# Side-chain substitutions in a minibinder directed at a DUF4189 protein

The target was a DUF4189 domain-containing protein from Pseudomonadota.

Target sequence: MTPNYNNTPPPMPQQPAGEWITRWGAIGGNAPKGILGVSTGMPTEQAAIQAALADCRSKGGGSGCKLDISYYNQCAVLVTGNKLYNTSSAATVEQAAAKSLAVCQKADVNCRVHYSACSLPEFVRP

Starting binder sequence: EEDEDEEFEKLIQEILDDVAKNDEDTNFTLKLLKKPFDLGGLTAEQRRALEEIQRAALAAAKEEEE

Folding the sequences together gives this model.
Amino acid sequence: MTPNYNNTPPPMPQQPAGEWITRWGAIGGNAPKGILGVSTGMPTEQAAIQAALADCRSKGGGSGCKLDISYYNQCAVLVTGNKLYNTSSAATVEQAAAKSLAVCQKADVNCRVHYSACSLPEFVRP
Amino acid sequence: EEDEDEEFEKLIQEILDDVAKNDEDTNFTLKLLKKPFDLGGLTAEQRRALEEIQRAALAAAKEEEE
Repeated sequence: MTPNYNNTPPPMPQQPAGEWITRWGAIGGNAPKGILGVSTGMPTEQAAIQAALADCRSKGGGSGCKLDISYYNQCAVLVTGNKLYNTSSAATVEQAAAKSLAVCQKADVNCRVHYSACSLPEFVRP
Repeated sequence: EEDEDEEFEKLIQEILDDVAKNDEDTNFTLKLLKKPFDLGGLTAEQRRALEEIQRAALAAAKEEEE
């Protein structure tokens, strides 16, 4: 170990040309009306939630629009059956679909993936 | 059918409790679906992409059971 100033590297980012930015998404909706509202690629959780609820309202969900999930740097799915629906997130859409389909199949019938999306980290340049 | 909704909400809570016991790291919701979501607006390509995701997920789950 050589704790001297010459062994201290310069600030790791030699190129301040960009950075990886957390990206949020959300899924919400008005389930009694069958209306889905979604968002991806948002800079914060609150922005993602507000965008998903706004999307739901633009489709007619009104005051009944509610959040289902928010997620970051991951992918999410919505799976529906005849009576229930569920949402989940995971590192990939396939992983999220497997989780959601497994739960749906235990509790419902005619399970299918109805929506999928990813909000993965974004490389942003100034 | 308010009685039906209450029964499903109890079932939903039981499933959520079970999931929490068996899957510690779950970002997950389960809710009653009174009306099918509108599938309008999906192109054939989008529908195929969703079906492929579902097929891959089901195939992976089947492999683990065997």

All structures and outcomes below were computed predictions, and none was confirmed by experiment.

1. The first mutant carried A57G + A60L in the binder's second helix, where Ala57 had rested on target Ala97 and Ala98 and Ala60 had lacked a stable partner. Against the target, this form was predicted to perform better than the starting binder, and it became the working design. Gly57 only grazed the target helix, while Leu60 lay against its Glu94, Gln95 and Ala98. The leucine probably buried additional surface, although the two effects were not separated.

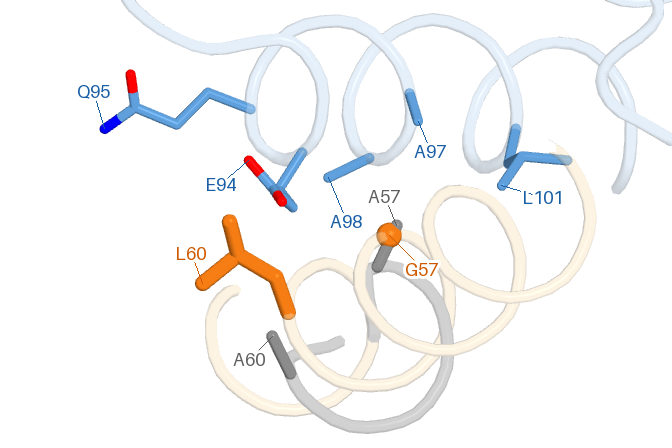
A57G + A60L beside target Glu94, Gln95, Ala97 and Ala98, with old side chains in gray, new ones in orange and target residues in blue. Only one of the repeated predictions is pictured each time, with dashes for its possible hydrogen bonds; the text follows the consensus of the predictions, so the two can differ.

2. T26I + F28I replaced binder Thr26, which had no lasting contact, and Phe28, a strand residue lying on target Asn86, Ser88 and Val103. The pair rendered the binder more potent in predicted binding and was kept. Ile28 retained target Ser88 and Val103, Ile26 brushed target Lys99, and binder Asp18 gained a salt bridge to target Lys106. A β-branched residue may have suited the strand, where an aromatic ring appeared unnecessary.

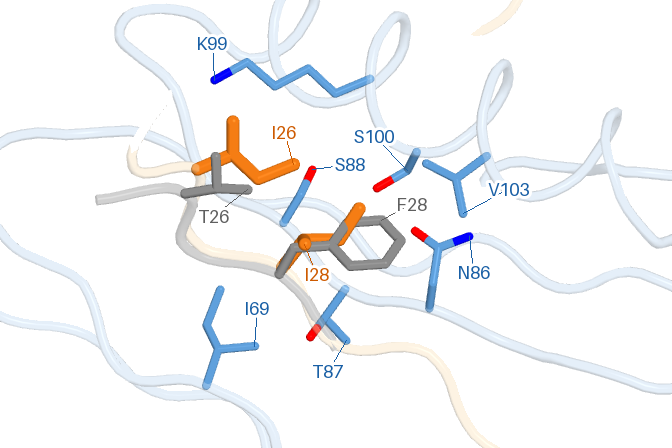
T26I + F28I near target Asn86, Ser88, Lys99 and Val103.

3. In V19A + T29H + Q54S, binder Val19 had skimmed target Val103 and Lys106, Thr29 had touched target Asp68 and hydrogen-bonded to Thr87, and Gln54 had met target Arg112 and Val113. Introduced into the working design, the set was a large setback for predicted binding and was dropped. Ser54 kept the glutamine's contacts, but His29 lost target Thr87, and binder Asn27 lost its bonds to target Ser89. Disrupted pairing of the binder and target strands was a likely cause.

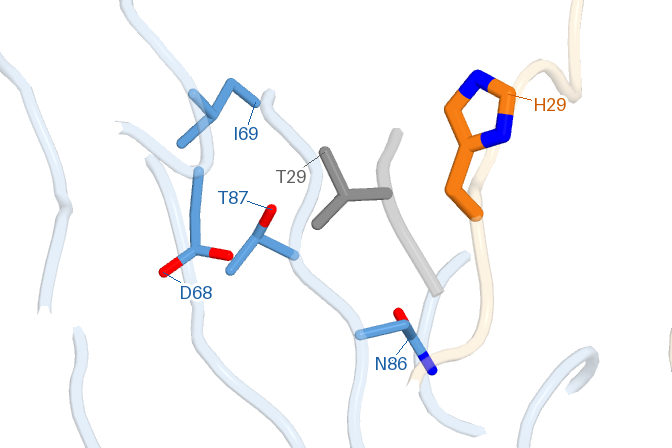
T29H beside target Asp68, Ile69, Asn86 and Thr87.

4. L30S + K31H + A56K altered binder Leu30, which had contacted target Leu84, Asn86 and Val103; Lys31, which had bonded to target Leu67 and Tyr85 and formed a salt bridge with Asp68; and Ala56, which had touched target Glu94. When these substitutions were applied, predicted binding went up, and the mutant became the working design. Ser30 hydrogen-bonded to the backbone of target Tyr85, His31 stayed paired with that tyrosine, and Lys56 lay on target Glu94. The serine bond and new packing of binder Phe8 and Leu11 on target Ala107 may have outweighed the lost contacts.

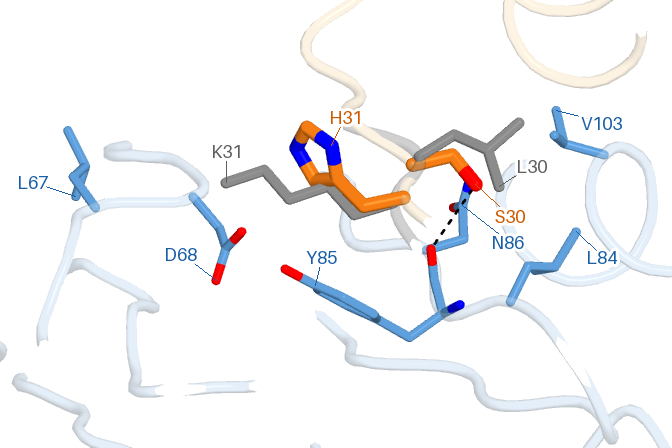
L30S + K31H near target Asp68, Leu84, Tyr85 and Asn86.

5. I15L + T29H + L50A changed binder Ile15, seated on target Val103, Lys106 and Ala107; Thr29, held by target Ile69, Asn86 and Thr87; and Leu50, set against target His114 and Tyr115. Where these substitutions were made, modelled affinity fell far below that of the working design, which was retained. The binder could not be placed reliably, so no contacts were available to explain the loss.

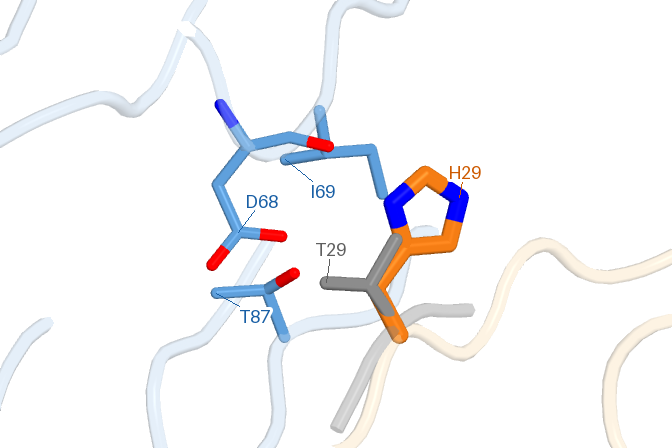
T29H with target Asp68, Ile69 and Thr87.

6. D38F + G57P replaced binder Asp38, whose backbone had bonded to that of target Gly34, and Gly57, which had lightly touched the target helix around Ala97. This form was predicted to perform far worse than the working design and was discarded. No dependable binding arrangement emerged. Proline lacks the amide hydrogen that a helix needs and may have distorted the second helix, but an effect of the phenylalanine could not be excluded.

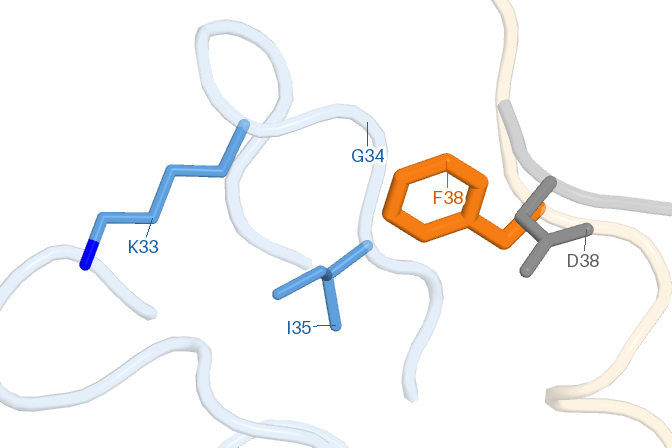
D38F with target Lys33, Gly34 and Ile35.

7. In N27K + Q54S, binder Asn27 had hydrogen-bonded to target Ser70 and Ser89, and Gln54 had engaged target Leu101, Arg112 and Val113. The pair rendered the modelled binder far less potent than the working design and was not kept. Lys27 bonded to target Ser70 and reached Ile69, but held Ser89 only through the backbone. Ser54 lost target Leu101, and binder Thr29 lost target Ile69 and Asn86. Either a disturbed strand or thinner helix packing may have contributed.

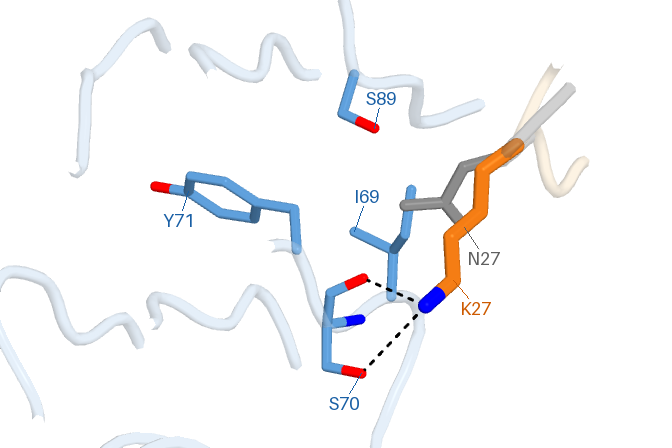
N27K beside target Ile69, Ser70, Tyr71 and Ser89.

8. F8H + L33N exchanged binder Phe8, which had covered target Lys83, Leu84 and Ala107, and Leu33, which had nestled among target Thr80, Leu84 and Tyr85 while bonding to the Lys83 backbone. In the working design, this was a severe setback for computed binding, and it was rejected. His8 kept only target Lys83, Asn33 scarcely reached the target, and binder Asn27 lost its hydrogen bonds. Polar side chains probably made poor partners for this largely nonpolar patch.

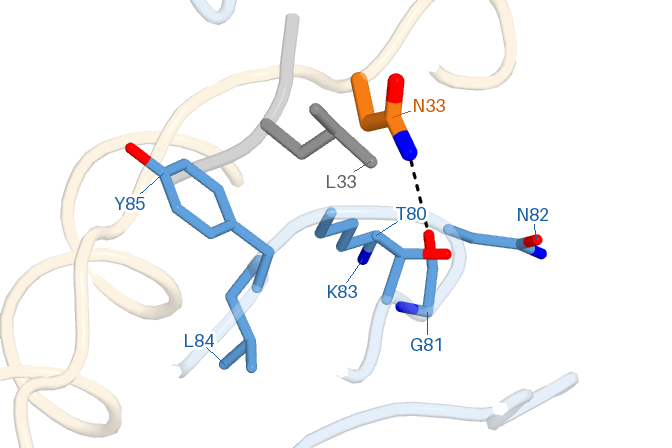
L33N near target Thr80, Lys83, Leu84 and Tyr85.

9. F8D + K56M replaced binder Phe8, on target Lys83, Leu84 and Ala107, and Lys56, on target Glu94. With both applied, predicted binding went down sharply, and the working design stood. Met56 still touched target Glu94, whereas Asp8 traded the ring's packing for a salt bridge to target Lys83. An exposed charge pair plausibly could not replace nonpolar burial, though the methionine was not tested alone.

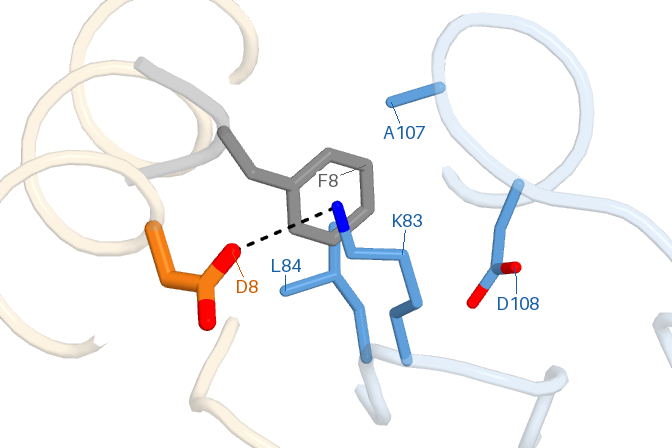
F8D beside target Lys83, Leu84, Ala107 and Asp108.

10. In T29K + I53V, binder Thr29 had touched target Ile69 and bonded to Asn86 and Thr87, while Ile53 had rested on target Val93. Where these substitutions were made, predicted affinity was roughly preserved, and the working design was left unchanged. Lys29 maintained the backbone pairing and added a bond to the backbone of target Asp68, and Val53 still met target Val93. The threonine hydroxyl thus seemed replaceable when the strands stayed paired.

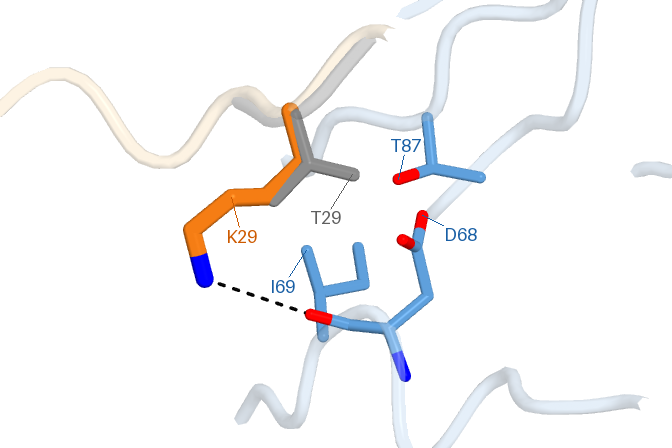
T29K beside target Asp68, Ile69 and Thr87.

11. L33H + A61S altered binder Leu33, lodged against target Thr80, Leu84 and Tyr85, and Ala61, which had touched target Ala98. Against the target, this form was predicted to fare far worse than the working design and was set aside. His33 added bonds to the backbone of target Gly81 and Leu84 but left Thr80, and Ser61 made only glancing contact. The binder's first helix also lost packing on target Lys106 and Ala107, suggesting that the new bonds did not repay the lost fit.

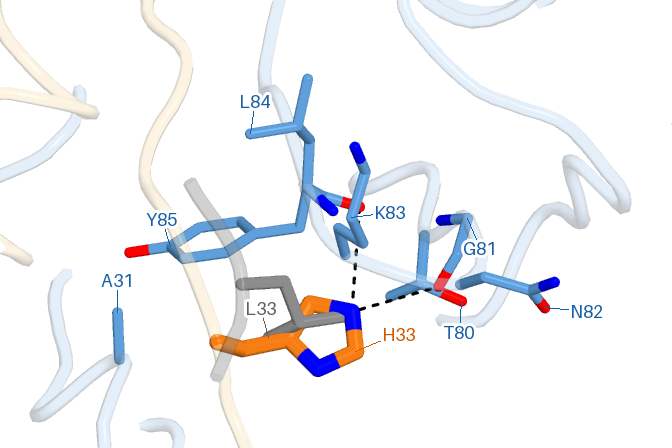
L33H among target Thr80, Gly81, Lys83, Leu84 and Tyr85.

12. L39A + L60I replaced binder Leu39, which had leaned on target His114, and Leu60, which had lain on target Glu94 and Gln95. The pair made the binder more potent in the predictions and entered the working design. Ile60 additionally reached target Ala98. Ala39 largely withdrew from target His114, which binder Phe37 now contacted and binder Leu50 no longer did. A closer helix fit or a resettled loop could have accounted for the gain.

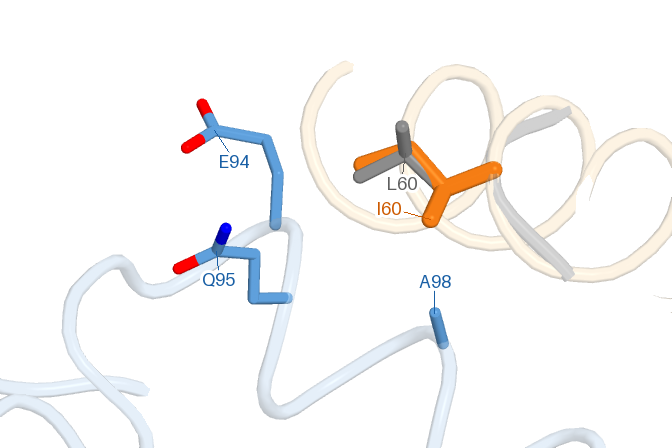
L60I against target Glu94, Gln95 and Ala98.

13. In K34R + L50A, binder Lys34 had no consistent partner, and Leu50 had packed against target Tyr115. Introduced into the working design, the pair was a major setback for expected binding and was abandoned. Arg34 remained unengaged, Ala50 touched target Val113 instead, and binder Thr29 and Ser30 lost bonds to the target strand. Removal of the leucine's bulk was the likelier cause, although it was not isolated.

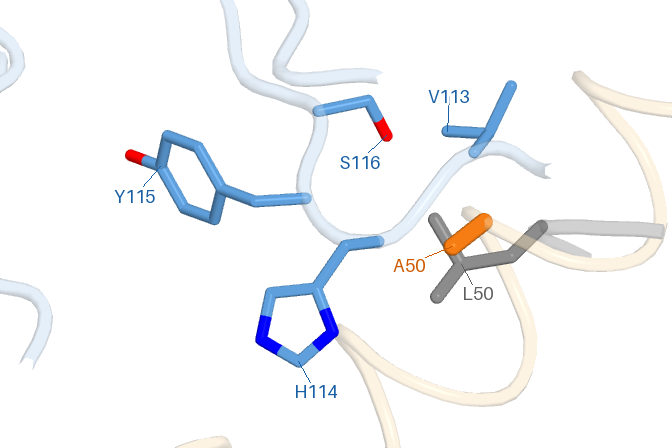
L50A near target Val113, His114, Tyr115 and Ser116.

14. T29H + Q54S changed binder Thr29, which had touched target Ile69 and bonded to Asn86 and Thr87, and Gln54, which had engaged target Arg112 and Val113. When the pair was applied, modelled binding went down steeply, so the working design remained. His29 kept target Ile69 and the backbone pairing with Thr87 but lost the threonine's other bonds, and Ser54 lost target Arg112. Weakening at either site may have been responsible.

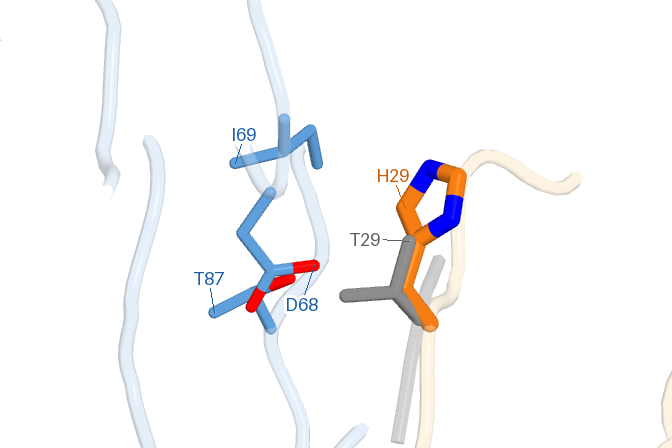
T29H next to target Asp68, Ile69 and Thr87.

15. T29H + I60L replaced binder Thr29, with the same strand contacts, and Ile60, which had covered target Glu94, Gln95 and Ala98. Where both were made, predicted affinity dropped far below that of the working design, and neither was kept. His29 again lost the bond to target Asn86 and the side-chain bond to Thr87, while Leu60 lost target Ala98. Because leucine had served at position 60 in earlier working designs, the histidine was the stronger suspect; its rigid ring perhaps fitted poorly where a flexible lysine could adapt.

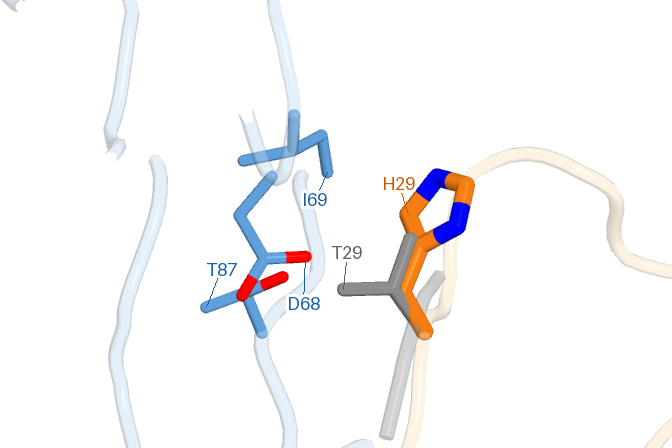
T29H alongside target Asp68, Ile69 and Thr87.

16. F37W + I53D exchanged binder Phe37, which had filled a pocket of target Gly34, Ile35, Leu36, Leu78, Thr80, Tyr85 and His114, and Ile53, which had touched target Val93. This form was predicted to perform far worse than the working design and was not adopted. Trp37 kept the pocket contacts and added target Ala31, while Asp53 stayed on target Val93 and bonded to Ser116. Binder Thr29 and Ser30 lost strand bonds. Crowding by the larger ring or a charge placed against valine could each have been costly.

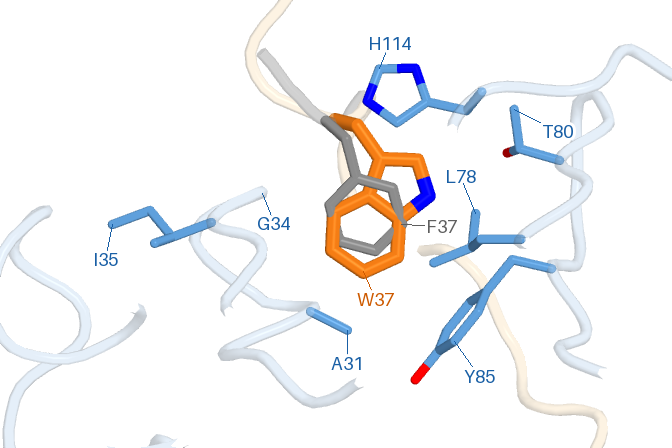
F37W among target Ala31, Gly34, Ile35, Leu78, Thr80, Tyr85 and His114.

The best design overall was mutant 12, which was predicted to bind far better than the starting binder, through a confidently modelled interface. Relative to the start it carried T26I + F28I + L30S + K31H + L39A + A56K + A57G + A60I.

Final binder sequence: EEDEDEEFEKLIQEILDDVAKNDEDINITSHLLKKPFDAGGLTAEQRRALEEIQRKGLAIAKEEEE

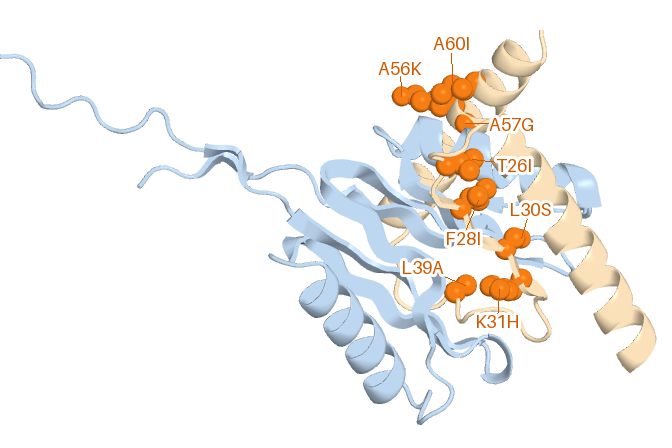
The final complex, with the target in pale blue, the binder in pale orange and side chains that differ from the start as orange spheres.

The predictions favored a binder whose strand, residues 27 to 31, paired with the target strand from Tyr85 to Ser89. The preferred strand had hydrogen-bonding Asn27, β-branched Ile28, threonine at position 29 (with lysine apparently tolerated), small polar Ser30, and His31 against target Tyr85. Around it, they favored nonpolar binder side chains: Phe8 and Leu33 on target Leu84, Phe37 in the pocket beside target Tyr85, Leu50 on target Tyr115, and isoleucine or valine at position 53 on target Val93. Facing the target helix at Glu94 to Ala98, they preferred binder Gly57 together with a larger aliphatic residue at position 60.

The predictions argued most consistently against histidine at binder position 29. Polar residues at positions 8 and 33, alanine at 50 and serine at 54 also recurred in much poorer mutants, while Lys27, Asp53 and Pro57 each appeared in one, always alongside other substitutions. Overall, the models favored preserving strand pairing and nonpolar packing over exchanging them for additional salt bridges or hydrogen bonds.